# Mutating a minibinder against a PilZ domain-containing protein

Our target is a PilZ domain-containing protein.

Target sequence: MSLFKPRTAMKPPGEDRRASPRRAVNARGVVCGMDIEVACLIVDLSDGGVRVRMDRGSALPREVVVVDVAQAVAYPAEVVWQRGQEAGLRQTGAKSLRGVTPARLVPARDAWLRAGGR

Starting binder: QEPSLIEFYFFATDKQYEIIKRELLRMMREKGKYEEVKNLSRKEMIKAIYKEFKRRGLLEDLAEVMQ

Co-folded model of the target and the binder:
């Protein structure tokens, strides 16, 4: 379900409730804001958390969209921390970019296509 | 539910954008500020739309157009 509307948030997670380690995934991505579009590697995933390593150390706005190129998914996300080229994000949703109609012209899909999505 | 600026920009279709742009231009004409905004790029127009709709308490209406 990749709906545009905000979802009902669970209460904020405290510390990692299950003490689960992050999984290394090393997937190509793009971090997008209004004035930024930076290729990245999605290096870790955990429950609602994403860690990225960007190709350059651009300062990120508080809210971004992270595109997973291979999965064709756009994640609205909040930047939790940034340290140089690395950033930790909390995704707030997920939207599929494959869509059943190629005439759907949204900037997130354009960013995905520019990054080599298909 | 109120979209964030990032959600509005990255997920609004061209058709949704044109609908909301038309409303912003009407609002700005009422304020005597049409010339200041009529030629903004899409990116800057979306910032102006979000700012004005937020100021007027109309972000719920923005969300309805986005559906």
């Amino acid at each position: 379900m990749s709906l545009f509307k905000p979802r009902t948030a669970m209460k904020p997670p405290g510390e990692d409730r299950r003490a689960s380690p992050r999984r290394a995934v090393n997937a190509r991505g793009v971090v997008c804001g209004m004035d930024i579009e930076v290729a990245c590697l999605i290096v870790d995933l955990s429950d609602g958390g994403v860690r990225v390593r960007m190709d350059r150390g651009s300062a990120l706005p508080r809210e971004v969209v992270v595109v997973d190129v291979a999965q064709a998914v756009a994640y609205p996300a909040e930047v939790v921390w940034q340290r140089g080229q690395e950033a930790g994000l909390r995704q707030t949703g997920a939207k599929s970019l494959r869509g059943v109609t190629p005439a759907r012209l949204v900037p997130a899909r354009d960013a995905w296509l520019r990054a080599g999505g298909r | 539910q109120e979209p964030s600026l990032i959600e509005f920009y990255f997920f609004a279709t061209d058709k949704q954008y044109e609908i909301i742009k038309r409303e912003l231009l009407r609002m700005m004409r009422e304020k005597g500020k049409y010339e200041e905004v009529k030629n903004l790029s899409r990116k800057e127009m979306i910032k102006a739309i979000y700012k004005e709709f937020k100021r007027r308490g109309l972000l719920e209406d923005l969300a309805e157009v986005m559906q």

All structures and binding changes here are computed rather than measured, reflecting how a structure prediction model judges each variant's interface.

## Step 1: E2D+Y9R+Q67L

We begin with three mutations. The binder's Tyr9, in helix 1, rests against the target's Met34 and Pro107. In the binder's terminal loops, Glu2 has no lasting contact and Gln67 only grazes target Lys5.

Together they are predicted to weaken binding sharply, and the variant cannot be placed reliably on the target. A likely cause is trading an aromatic ring for a charged side chain beside nonpolar residues, though that mutation is not isolated.

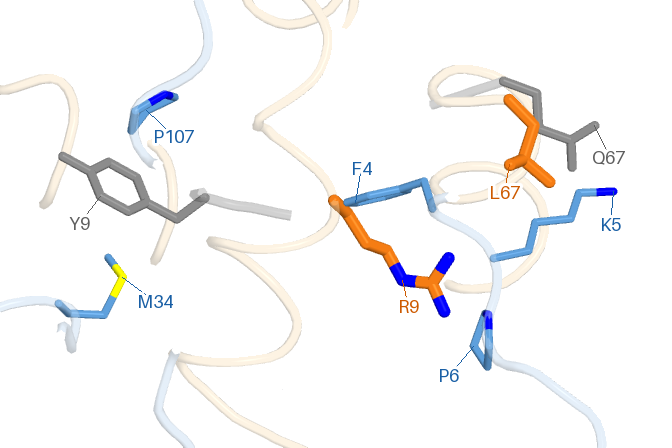
Y9R and Q67L overlaid on the earlier pose, with old side chains gray, new ones orange, and target residues, including Lys5, Met34 and Pro107, blue. Dashes in these pictures mark polar contacts in a single prediction; the text counts only contacts that most of the models share.

## Step 2: F8Y+Y9R+Q67R

The starting design remains our incumbent, the best so far. Arginine again replaces the tyrosine lying on target Met34 and Pro107, now with mutations at the binder's peripheral Gln67 and at Phe8, which has no steady partner.

Predicted binding is again much weaker, with no dependable pose. Since both steps share Y9R, suspicion of it grows.

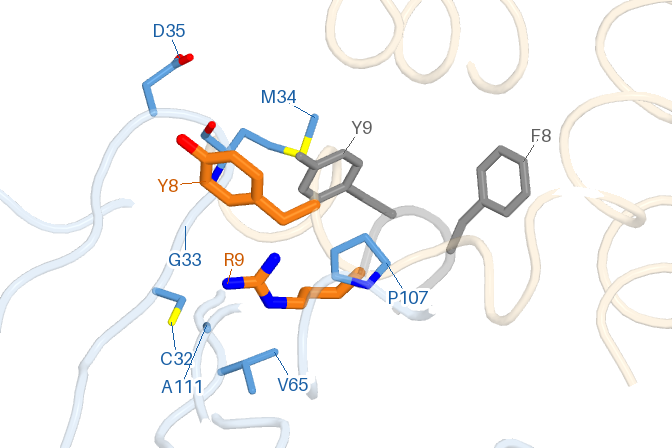
Y9R and F8Y superimposed on the earlier pose, near target Met34, Val65 and Pro107.

## Step 3: E2I+E7P

The binder's Glu7 sits in helix 1 and brushes target Pro76, while its Glu2 makes no regular contact.

This pair is predicted to weaken binding greatly, leaving the docking uncertain. Proline lacks the backbone amide hydrogen that a helix uses for hydrogen bonding, so it may distort the segment carrying most of the interface.

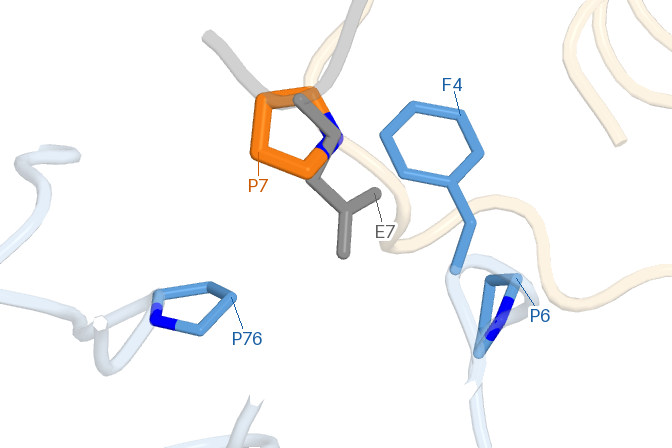
E7P laid over the earlier pose, with target Phe4, Pro6 and Pro76.

## Step 4: L58M

Now consider a single mutation, from branched leucine to flexible methionine. Leu58 lies in the binder's helix 5 and does not engage the target.

The prediction is far weaker binding, without a trustworthy pose. The contacts offer no explanation, although a change in the binder's internal packing is conceivable.

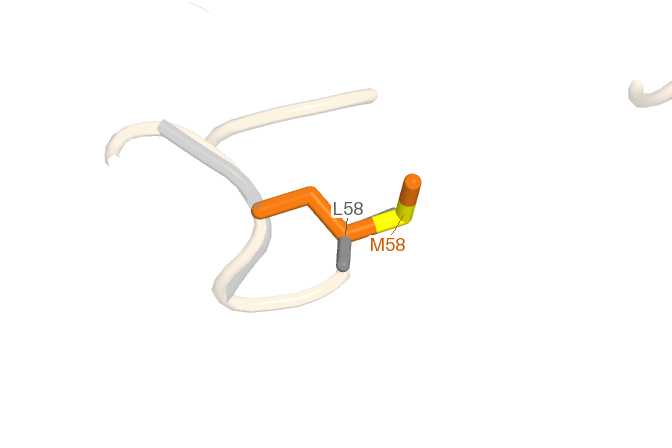
L58M on the earlier pose, with no target residue near enough to draw.

## Step 5: K47R

In the binder's helix 4, Lys47 leans on target Met34 and forms a salt bridge with Asp35 in the same target loop.

Arginine here is predicted to strengthen binding, and K47R joins the incumbent. Both interactions persist, so the gain may lie in their geometry: arginine's longer reach and flat guanidinium group are well suited to pairing with a carboxylate.

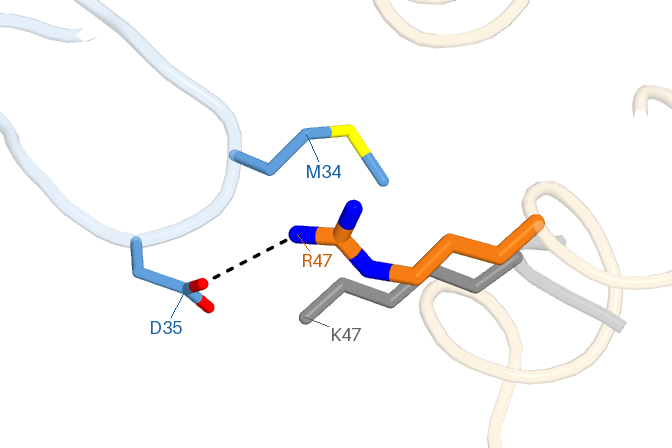
K47R beside target Met34 and Asp35.

## Step 6: F11W+I46T+E60R

The binder's Phe11 nestles among target Val65, Ala74, Pro76, Lys95 and Ala108. Binder Ile46 just reaches target Met34, and Glu60, in helix 5, has no stable contact.

These mutations are predicted to weaken binding severely, and no reliable complex emerges. Tryptophan may be too large for the space that phenylalanine fills, but polar threonine could also unsettle the packing of helix 4.

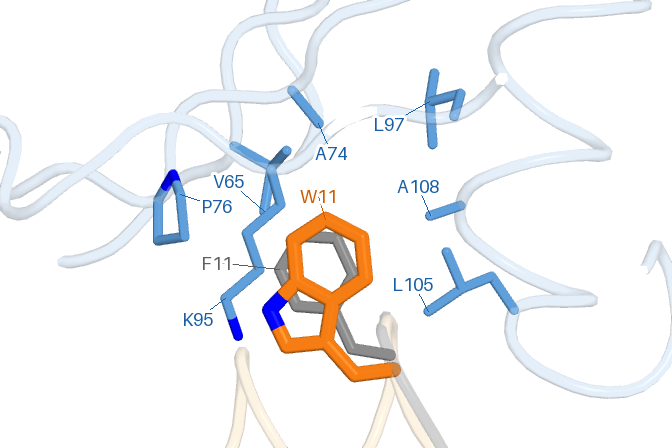
F11W among target residues including Val65, Ala74, Pro76, Lys95 and Ala108.

## Step 7: E2N+F8L+L58M

Next come the binder's Glu2, Phe8 and Leu58, none of which holds a steady contact with the target. We have already seen L58M by itself.

The combination is predicted to strengthen binding greatly, and all three mutations carry forward. The new side chains still have no lasting target partners, but binder Thr13 now packs against target Val106. An indirect adjustment of the fold is plausible, though we cannot credit any one mutation. Notice how differently L58M fares in this background: its result alone was a poor guide.

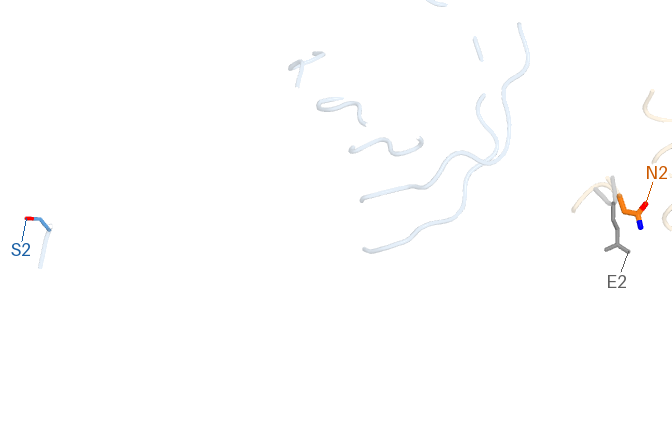
E2N with target Ser2.

## Step 8: S4K+F10Q+R47Q

The binder's Phe10 contacts target Cys32, Gly33, Val65, Pro107 and Ala108, and its backbone hydrogen-bonds to that of Ala108. Binder Arg47 pairs with target Asp35, while binder Ser4 skims target Glu63.

Binding is predicted to weaken drastically, with no clear placement of the binder. Giving up a well-packed ring and a salt bridge together could readily account for this, though their costs cannot be separated.

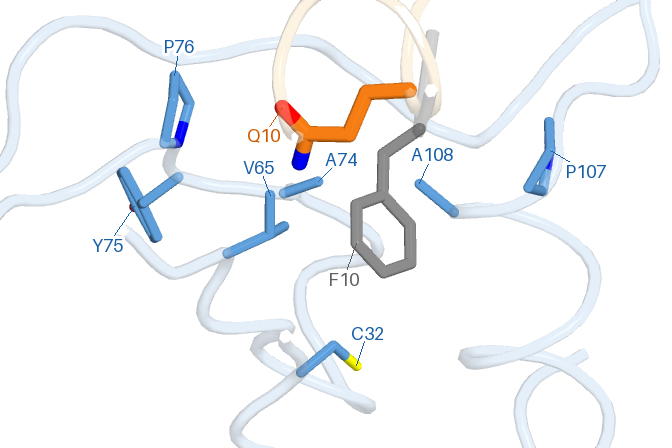
F10Q overlaid on the earlier pose, near target Cys32, Val65, Pro107 and Ala108.

## Step 9: K31S+R47E

This step reverses the charge of binder Arg47, the partner of target Met34 and Asp35. It also replaces Lys31, which lies outside the interface in binder helix 2.

The pair is predicted to weaken binding. Glu47 still rests on target Met34, and binder Ile6 picks up target Val65, but the salt bridge disappears. That loss, perhaps with repulsion between the carboxylates, is the likeliest cause.

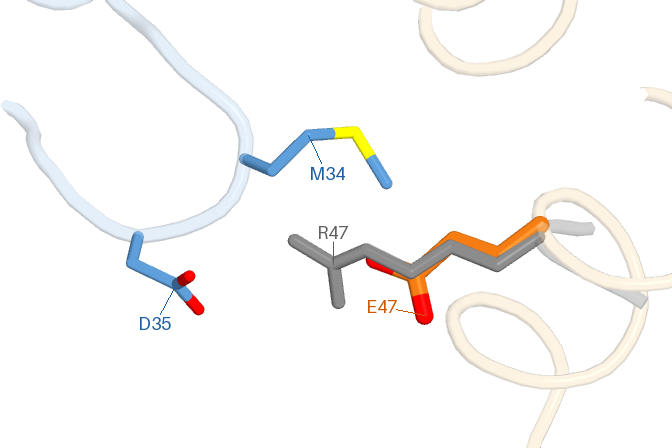
R47E next to target Met34 and Asp35.

## Step 10: Y9L+R47W

Both of these binder residues touch target Met34. Tyr9 also reaches the target's Pro107, and Arg47 its Asp35.

Predicted binding weakens steeply, and the pose becomes unreliable. Hydrophobic character alone seems insufficient here: leucine lacks tyrosine's broad face, and tryptophan offers no charge to pair with aspartate.

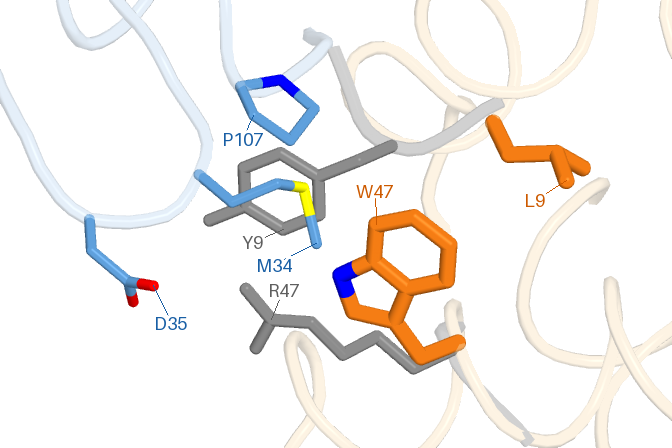
R47W and Y9L placed on the earlier pose, with target Met34, Asp35 and Pro107.

## Step 11: A12F+D14H

We move to the edge of the site. Ala12, in the binder loop after helix 1, lightly touches target Leu105, Val106 and Pro107. Asp14, in binder helix 2, grazes Leu105.

These mutations are predicted to weaken binding. Neither new ring makes more than glancing contact. Binder Thr13 trades target Val106 for Ala103, binder Ile6 loses target Met34, and binder Tyr9 loses target Pro107. The added bulk may be nudging helix 1 out of position.

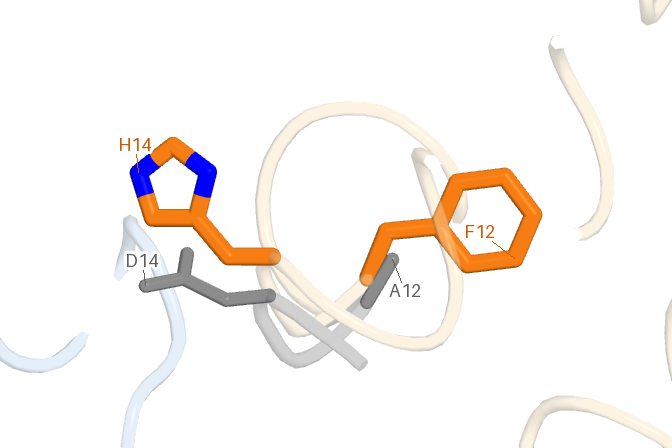
A12F and D14H, with no target residue close enough to show.

## Step 12: I6V+E64K

Ile6, in binder helix 1, lies against target Gly33, Met34, Glu63 and Val64. The binder's Glu64, in helix 5, has no persistent contact.

This pair is predicted to strengthen binding and enters the incumbent. Val6 gives up target Gly33, gains Val65 and keeps its other partners. The shorter branched side chain may sit more comfortably against the target's strand, although an indirect contribution from E64K remains possible.

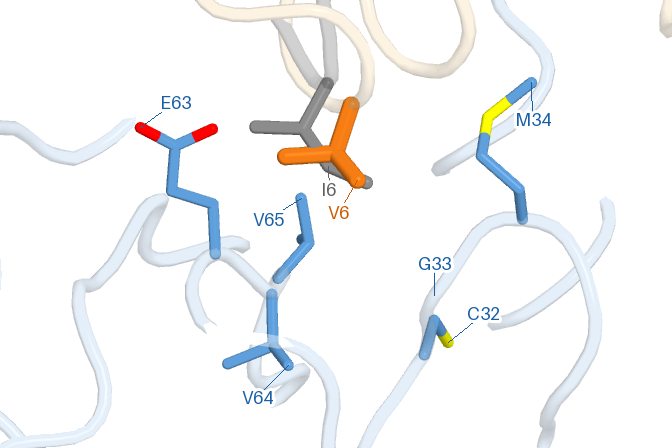
I6V with target Gly33, Met34, Glu63, Val64 and Val65.

## Step 13: S4H+F11I

We return to binder Phe11, seated against the target surface around Val65, Ala74 and Pro76, and to binder Ser4, in faint contact with target Glu63.

Much weaker binding is predicted, with no credible pose. Isoleucine probably cannot fill the space as a flat ring does. Taken with step 6, this suggests a specific fit for phenylalanine, though both steps include other mutations.

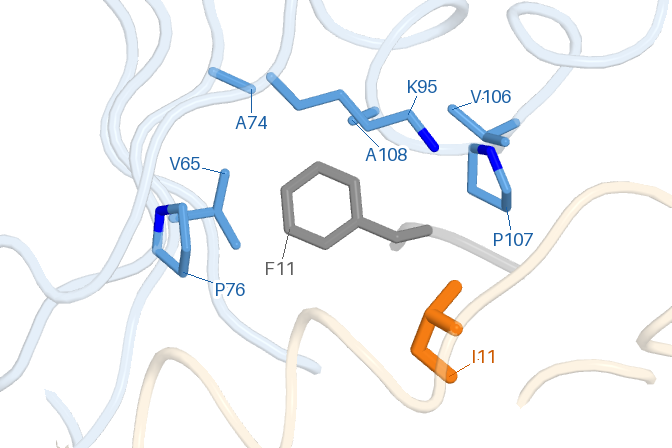
F11I superimposed on the earlier pose, near target Val65, Ala74, Pro76 and Lys95.

## Step 14: F10D+T13Y+R47N

In the incumbent, Phe10 spans the target surface from Cys32 and Val65 to Pro107 and Ala108. Binder Thr13 now rests on target Ala103, and Arg47 keeps its salt bridge.

The trio is predicted to weaken binding heavily, leaving no dependable contacts to read. Burying aspartate among nonpolar groups should be costly, and neutral asparagine cannot preserve the ion pair. The role of T13Y is unresolved.

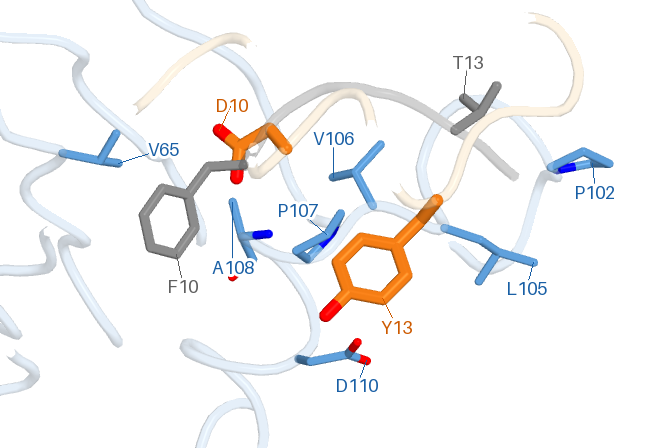
F10D and T13Y laid over the earlier pose, with target Val65, Leu105, Pro107 and Ala108.

## Step 15: S4T+F10Y+R42D

Here binder Phe10, beside target Cys32 and Gly33, gains a hydroxyl. The other mutations replace binder Ser4, which brushes target Glu63, and Arg42, which reaches from helix 4 to target Pro107.

Binding is predicted to weaken greatly. Yet Tyr10 retains the old contacts and adds a hydrogen bond to the backbone of target Gly33, and Thr4 settles against target Glu63. Asp42, however, loses hold of the target. That loss, or the cost of stripping water from the hydroxyl, may outweigh the additions.

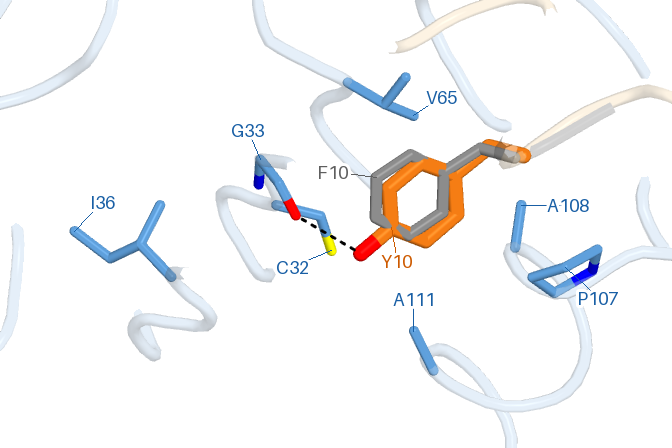
F10Y among target Cys32, Gly33, Val65, Pro107 and Ala108.

## Step 16: R42L

Now binder Arg42, lying against target Pro107, changes on its own.

Leucine is predicted to weaken binding. It hardly reaches Pro107, and binder Val6 slips off target Met34. Arginine's length probably matters, which would also fit the loss of contact with the short aspartate in step 15.

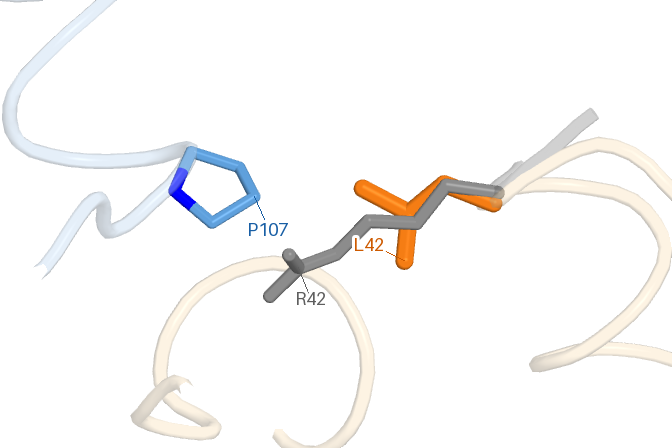
R42L beside target Pro107.

## Step 17: A12L+T13D+K43R

Binder Ala12 skims the target from Leu105 to Pro107, and binder Thr13 sits on target Ala103. Lys43, in helix 4, packs against target Met34 and hydrogen-bonds to its backbone.

The prediction is weaker binding, so the incumbent stands. Arg43 preserves the lysine's interactions and Leu12 remains marginal, while Asp13 shifts to target Arg104 and binder Val6 loses target Met34. As in step 11, altering this loop may disturb the seating of helix 1, though K43R could contribute.

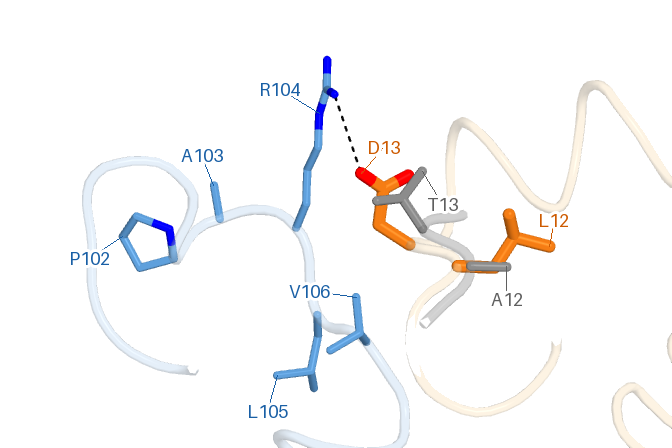
T13D and A12L near target Ala103, Arg104, Leu105 and Val106.

## The resulting design: E2N+I6V+F8L+K47R+L58M+E64K

The best design overall combines steps 5, 7 and 12. Its interface is modelled with confidence, and it is predicted to bind far more strongly than the start.

Final binder: QNPSLVELYFFATDKQYEIIKRELLRMMREKGKYEEVKNLSRKEMIRAIYKEFKRRGMLEDLAKVMQ

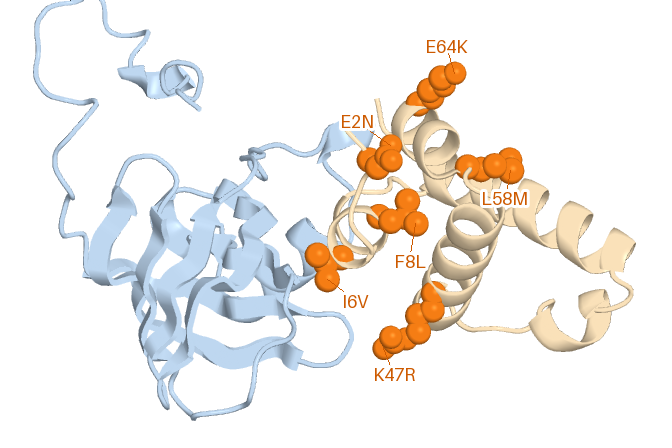
The whole final complex, with the target pale blue, the binder pale orange, and side chains that differ from the start as orange spheres.

So what does this target want? The predictions favor a binder helix with a closely fitted hydrophobic face. Phe10 covers the target around Cys32, Val65 and Ala108, Phe11 sits by target Ala74 and Pro76, and Tyr9 spans target Met34 and Pro107. Aliphatic side chains complete the face, with Leu5 on target Met34 and a compact Val6 against the strand from Glu63 to Val65.

From helix 4, they favor long, positively charged side chains: Arg42 reaching target Pro107, Lys43 bonding to the backbone of target Met34, and Arg47 pairing with target Asp35.

They disfavor replacing the aromatics at binder positions 9 to 11, putting proline in helix 1, enlarging Ala12, shortening Arg42 or removing the positive charge at position 47. Most of these warnings come from combined mutations, so the arginine preferences at 42 and 47, each tested alone, have the most direct support.